An aspartate sits in a loop at the edge of an otherwise helical site on the MPN domain of Pcryo_2119, a UPF0758 protein from Psychrobacter cryohalolentis. Here a nanobody is mutated against that site, and each trial is compared with the parent, the best design so far. All structures and binding outcomes are computed predictions, not measurements.

Target sequence: GLGRSQMVKDYISTQLRGEPREVFAVLCLDNALNLINFEILFTGGISSCSVCIKHVLRHALSHAASQLIIAHNHPHTDAKPSTADNLLTYELKKACDLIDLSLIDHVIVGRNETLSYAENSLP

Starting nanobody: DVQLQESGGGLVQAGGSLRLSCAASGSISSFFVTGWWRQAPGKEREFVARITSSGSILLADSVKGRFTISIDSAENTLALQMNRLKPEDTAVYYCFALDDRAYWGQGTQVTVSS

Predicted structure:
Amino acid sequence: GLGRSQMVKDYISTQLRGEPREVFAVLCLDNALNLINFEILFTGGISSCSVCIKHVLRHALSHAASQLIIAHNHPHTDAKPSTADNLLTYELKKACDLIDLSLIDHVIVGRNETLSYAENSLP
Amino acid sequence: DVQLQESGGGLVQAGGSLRLSCAASGSISSFFVTGWWRQAPGKEREFVARITSSGSILLADSVKGRFTISIDSAENTLALQMNRLKPEDTAVYYCFALDDRAYWGQGTQVTVSS
Repeated sequence: GLGRSQMVKDYISTQLRGEPREVFAVLCLDNALNLINFEILFTGGISSCSVCIKHVLRHALSHAASQLIIAHNHPHTDAKPSTADNLLTYELKKACDLIDLSLIDHVIVGRNETLSYAENSLP
Repeated sequence: DVQLQESGGGLVQAGGSLRLSCAASGSISSFFVTGWWRQAPGKEREFVARITSSGSILLADSVKGRFTISIDSAENTLALQMNRLKPEDTAVYYCFALDDRAYWGQGTQVTVSS
């Protein structure tokens, strides 16, 4: 499974590295952190308005996921989280908690680096 | 606007059973997810169970084998059947529904005496 944080970051970077536009992906995981599914769900600018939390949750439950990682890229800038990224992460985590689904990380792939919310104690 | 109302709480002896119901002002079966949380005095809220519109069920480990969650389409209610009740099941039980946003009921008291 995807047990180590660096292995997860490398996998996500490999999947999103060549994407010329902003995309938003979801990793569906089981309780043992084995990857069930990776899928790009949205394209274009990332914001709480452009990412449908209900769609993310419906996707996760359709794969019988118990844990999630979300990811997106900044194809032209660094991996620093925006205010919109933070708001989305906060709202999605609340929705996941309500239905006993665990959002365990948000990974941002910048032009030259990759950032994990969990590794940086981000909200 | 969606309103949720729990019923069926009360006092029961350990080993007994209770059935909680949650009625909605709209169609209960149309919500993306419906379920139950509970809160014992002095403790944080605890997930109990949820059921999706497609019928997928999740129960907390502490209640597996004892509780059952279901949707009664004819009565338009979400139900929680609680069997082999223990004193540690004592709590206020809250119904929730999730669709475009979360909706909560007012709660119903369940008290299990030894």

Residues are numbered sequentially along each chain, not by an antibody scheme.

At the start, the binder's Phe32, in CDR1, lies against Lys54, Leu57, Arg58 and Leu61 on a target helix. The binder's Val33, Trp37, Phe96, Leu98 and Trp104 gather around the target's Leu98 and Ile99. Its Phe47 and Leu58 touch the target's loop aspartate, Asp100, and its Asp99 forms a salt bridge with the target's Lys54.

With phenylalanine 32 to lysine in place, the binder is predicted to fall far below the parent. The contacts with the target helix give way to an uncertain pose. A positive charge probably suits neither the target's leucines nor its basic Lys54 and Arg58.

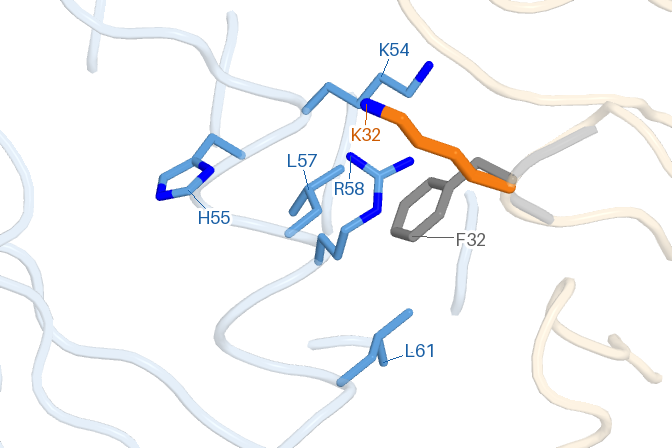
Phenylalanine 32 to lysine, laid onto the parent's pose near target Lys54, His55, Leu57, Arg58 and Leu61, with the old side chain gray, the new one orange and the target's residues blue. The close-ups each come from a single predicted structure, whose polar contacts are dashed; the description keeps to bonds found in a majority of the models.

Incorporating phenylalanine 32 to tryptophan is expected to reduce affinity sharply. Again the model cannot place the binder reliably. Tryptophan is aromatic too, so its larger ring may simply not fit where phenylalanine does.

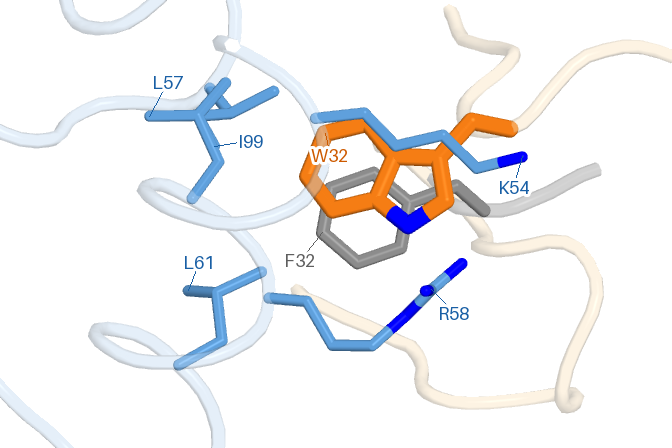
Phenylalanine 32 to tryptophan, with target Lys54, Leu57, Arg58, Leu61 and Ile99.

Checked in silico, phenylalanine 32 to lysine together with leucine 58 to tyrosine, in CDR2, looks like a major downgrade. No dependable pose emerges. Lysine 32 does this by itself, so the trial says little about the tyrosine.

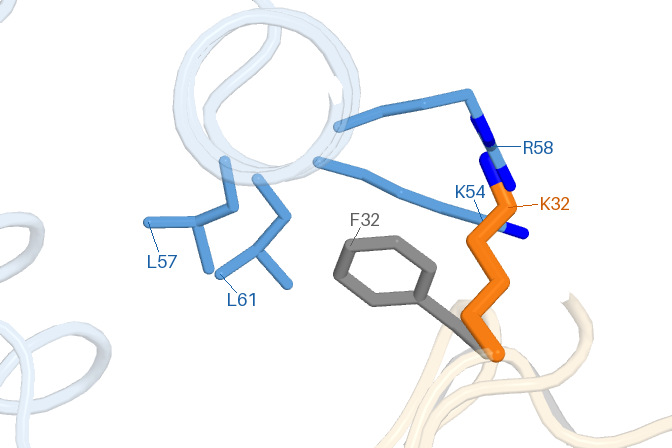
Phenylalanine 32 to lysine, laid onto the parent's pose beside target Lys54, Leu57, Arg58 and Leu61.

The predicted effect of leucine 58 to lysine on affinity is beneficial. Leucine only rests against the target's Asp100, whereas lysine keeps that contact and adds a salt bridge and a hydrogen bond to its backbone. Charge pairing is the likely reason, and this design becomes the parent.

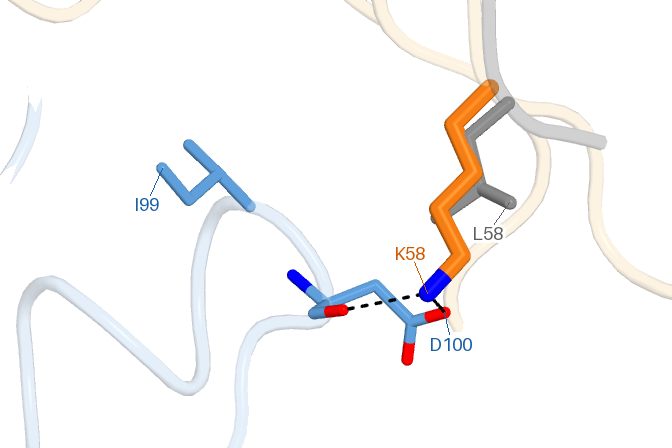
Leucine 58 to lysine, with target Ile99 and Asp100.

Threonine 52 to serine and serine 56 to leucine, both in CDR2, send modelled binding up. Position 52 grazes the target's Leu61 before and after, while position 56, which had no steady contact, now packs against it. The binder's Arg50 also gains contact with the target's Ile99 and a hydrogen bond to its backbone, as the binder's Phe47 loses touch with that residue. Covering Leu61 plausibly helps, but neither mutation is tested alone. Both are carried forward.

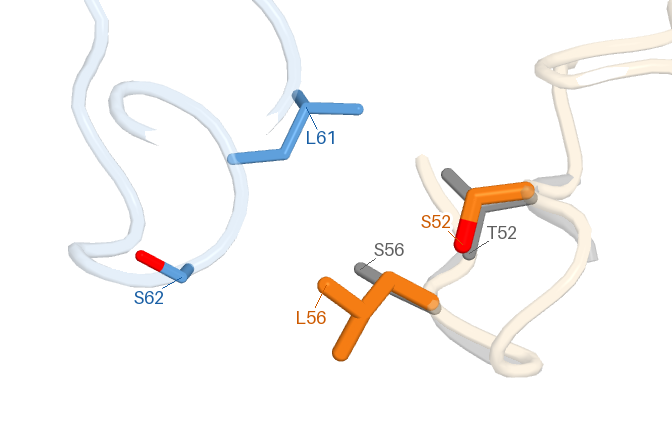
Threonine 52 to serine and serine 56 to leucine, with target Leu61 and Ser62.

Leucine 98 to methionine, in CDR3, is predicted to be unfavorable for binding. Methionine still meets the target's Leu98 and also reaches its Ala95, so the contacts do not explain the decline. A more flexible chain may cost more to hold in place.

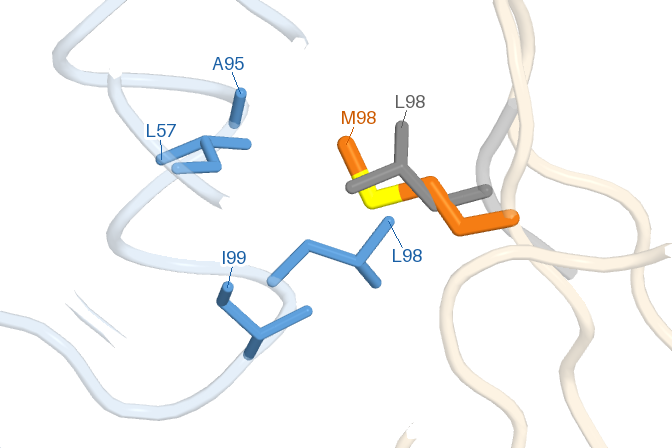
The binder's leucine 98 to methionine, with target Leu57, Ala95, Leu98 and Ile99.

With phenylalanine 32 to asparagine and phenylalanine 96 to valine, the binder badly underperforms the parent in the model. One ring lay on the target helix and the other, in CDR3, on the target's Leu98 and Ile99, and without them the pose is unresolved. Lost hydrophobic surface is a likely cause, though the two effects cannot be separated.

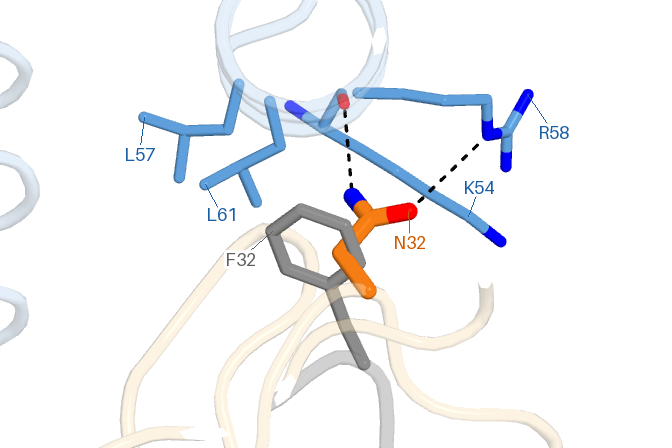
Phenylalanine 32 to asparagine, with target Lys54, Leu57, Arg58 and Leu61.

Incorporating serine 52 to glycine is predicted to lower affinity. The faint contact with the target's Leu61 disappears. That is little to lose, so glycine may also be loosening CDR2.

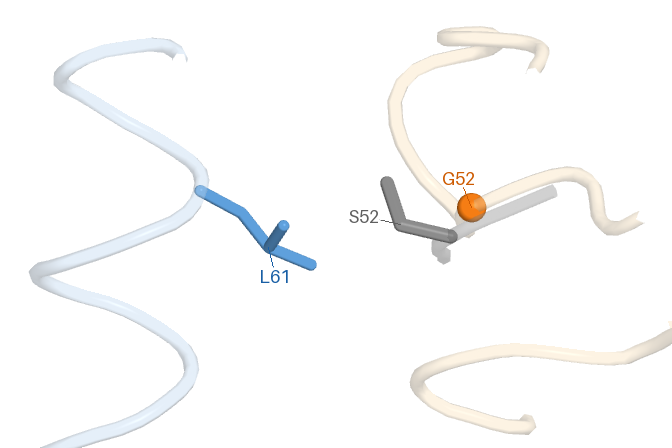
Serine 52 to glycine, with target Leu61.

In silico, arginine 50 to asparagine, in CDR2, looks like a severe downgrade. Arginine lies along the target's Ile99 and hydrogen bonds to its backbone, while the variant has no trustworthy pose. Asparagine is probably too short and polar to take over.

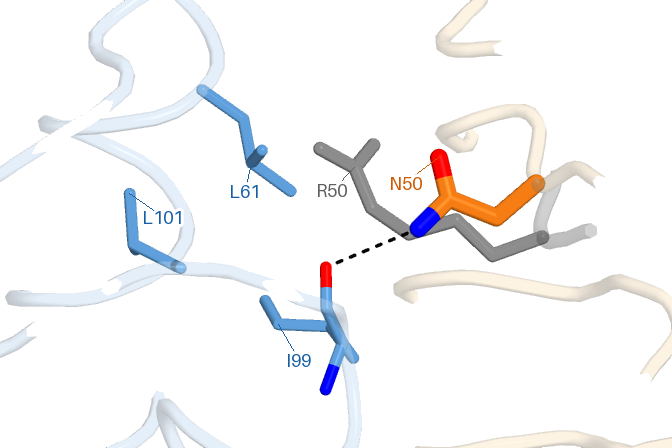
Arginine 50 to asparagine, with target Leu61, Ile99 and Leu101.

The expected effect of lysine 58 to leucine on affinity is detrimental. This reversion still touches the target's Asp100 but gives up the salt bridge and hydrogen bond, which supports the idea that they are what lysine contributes.

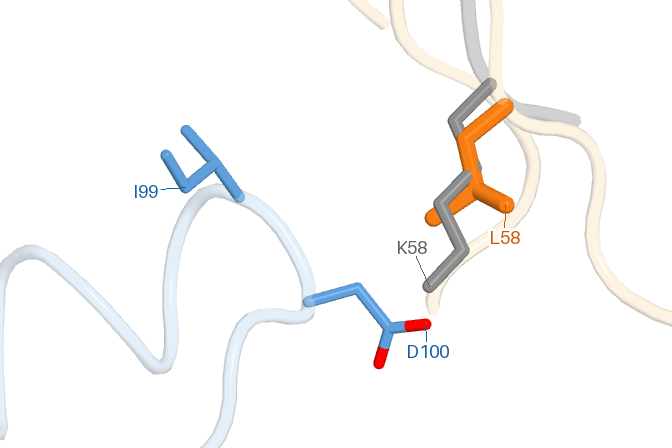
Lysine 58 to leucine, with target Ile99 and Asp100.

Leucine 56 to threonine with lysine 58 to leucine takes computed binding down. Threonine loses hold of the target's Leu61, and leucine 58 only brushes the target's Ile99 and Asp100. Since the mutation at 58 is unfavorable alone, threonine's share is unclear.

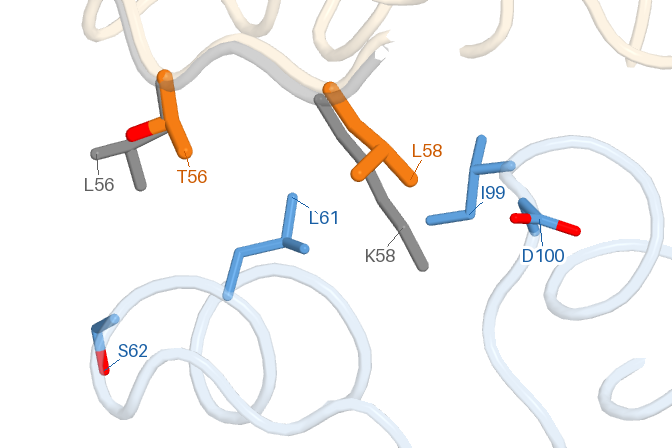
Leucine 56 to threonine and lysine 58 to leucine, with target Leu61, Ser62, Ile99 and Asp100.

Phenylalanine 31 to isoleucine, in CDR1, is modelled as favorable for binding. Neither side chain makes steady contact with the target, but the binder's Leu98 gains a contact with the target's Ile99. The effect is presumably indirect, perhaps through how the loops settle. This design is the new parent.

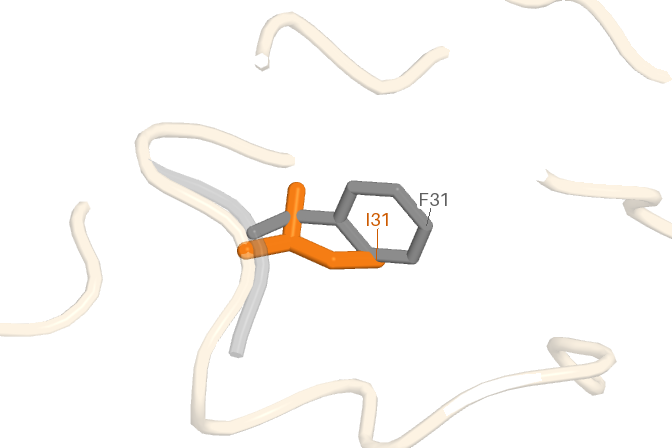
Phenylalanine 31 to isoleucine, with no target residue close enough to be drawn.

With phenylalanine 32 to glutamine and serine 52 to isoleucine, the binder is predicted to trail the parent by a wide margin. Glutamine trades the ring's broad packing for a hydrogen bond to the backbone of the target's Lys54. Isoleucine meets the target's Leu61, but the binder's Leu56 leaves it, and the binder's Arg50 lets go of the target's Ile99 as Phe47 returns there. The missing ring is a likely cause, although isoleucine may also crowd its neighbors.

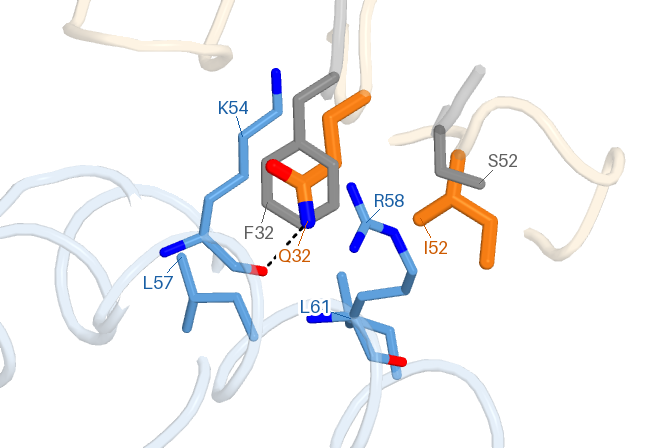
Phenylalanine 32 to glutamine and serine 52 to isoleucine, with target Lys54, Leu57, Arg58 and Leu61.

Incorporating serine 52 to alanine is expected to leave affinity about the same, and the parent keeps its serine. Both residues just skim the target's Leu61. Taken with the glycine result, this suggests that a small side chain is useful here but the hydroxyl is dispensable.

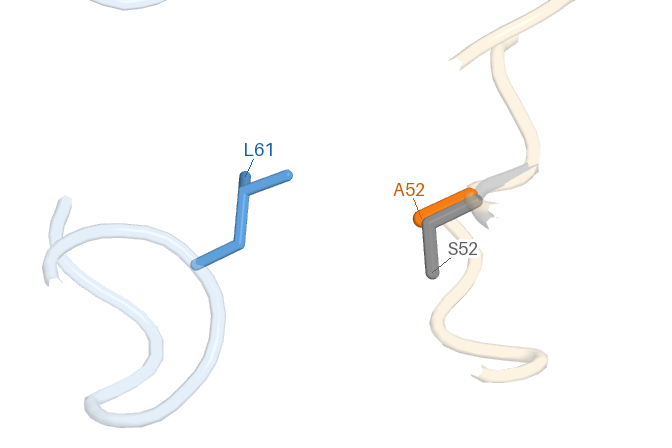
Serine 52 to alanine, with target Leu61.

Checked in silico, arginine 50 to isoleucine with serine 52 to leucine looks like a downgrade. Both new side chains pack against the target's Leu61, and isoleucine still covers the target's Ile99, whose backbone now hydrogen bonds with the binder's Lys58 instead of position 50. However, the binder's Phe32 slips off Leu61, and its Phe96 and Leu98 slip off Ile99. The new packing seems to displace existing contacts, though neither mutation can be singled out.

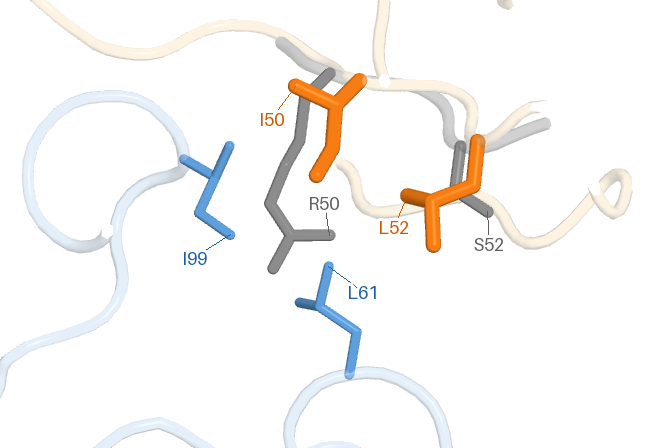
Arginine 50 to isoleucine and serine 52 to leucine, with target Leu61 and Ile99.

The predicted effect of lysine 58 to valine on affinity is detrimental. The salt bridge and hydrogen bond to the target's Asp100 vanish, and the short, uncharged valine finds no lasting contact in their place.

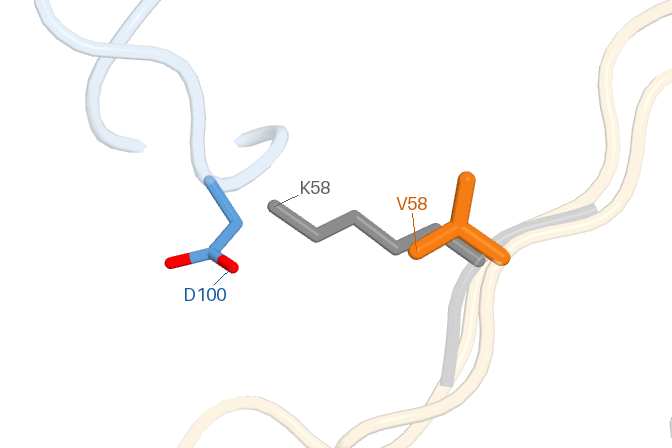
Lysine 58 to valine, with target Asp100.

The best design overall carries phenylalanine 31 to isoleucine, threonine 52 to serine, serine 56 to leucine and leucine 58 to lysine. It is predicted to bind far better than the starting nanobody, with a confidently modelled interface.

Final nanobody: DVQLQESGGGLVQAGGSLRLSCAASGSISSIFVTGWWRQAPGKEREFVARISSSGLIKLADSVKGRFTISIDSAENTLALQMNRLKPEDTAVYYCFALDDRAYWGQGTQVTVSS

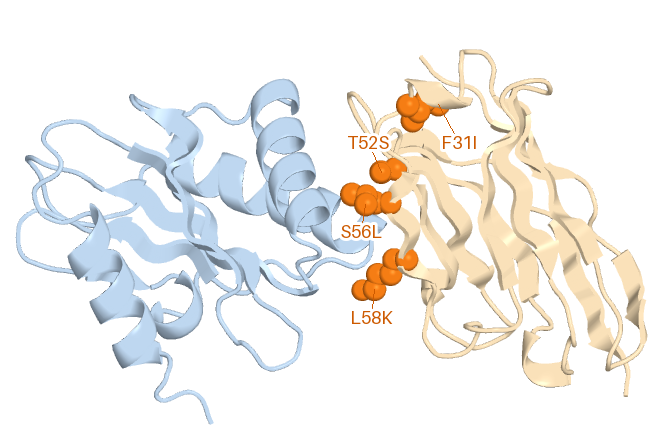
The whole final complex, with the target pale blue, the binder pale orange and the side chains that differ from the start as orange spheres.

Against this target, the predictions favor a hydrophobic center with well-placed charges around it. The binder's Phe32 covers the helix from the target's Lys54 to Leu61, and every design that replaces it fares far worse. The binder's Val33, Trp37, Phe96, Leu98 and Trp104 enclose the target's Leu98 and Ile99, with leucine preferred to methionine at binder position 98. At the edges, the models favor lysine at 58 for the target's Asp100 and arginine at 50 for its Ile99 backbone, while the binder's Asp99, never varied, pairs with the target's Lys54.

The favored CDR2 also has leucine at 56 against the target's Leu61, beside a small serine or alanine at 52, and isoleucine is preferred to phenylalanine at 31, away from the target. The predictions argue against a charged, polar or larger residue at 32, asparagine at 50, glycine at 52, leucine or valine at 58, and added bulk in CDR2 that comes at the expense of existing contacts.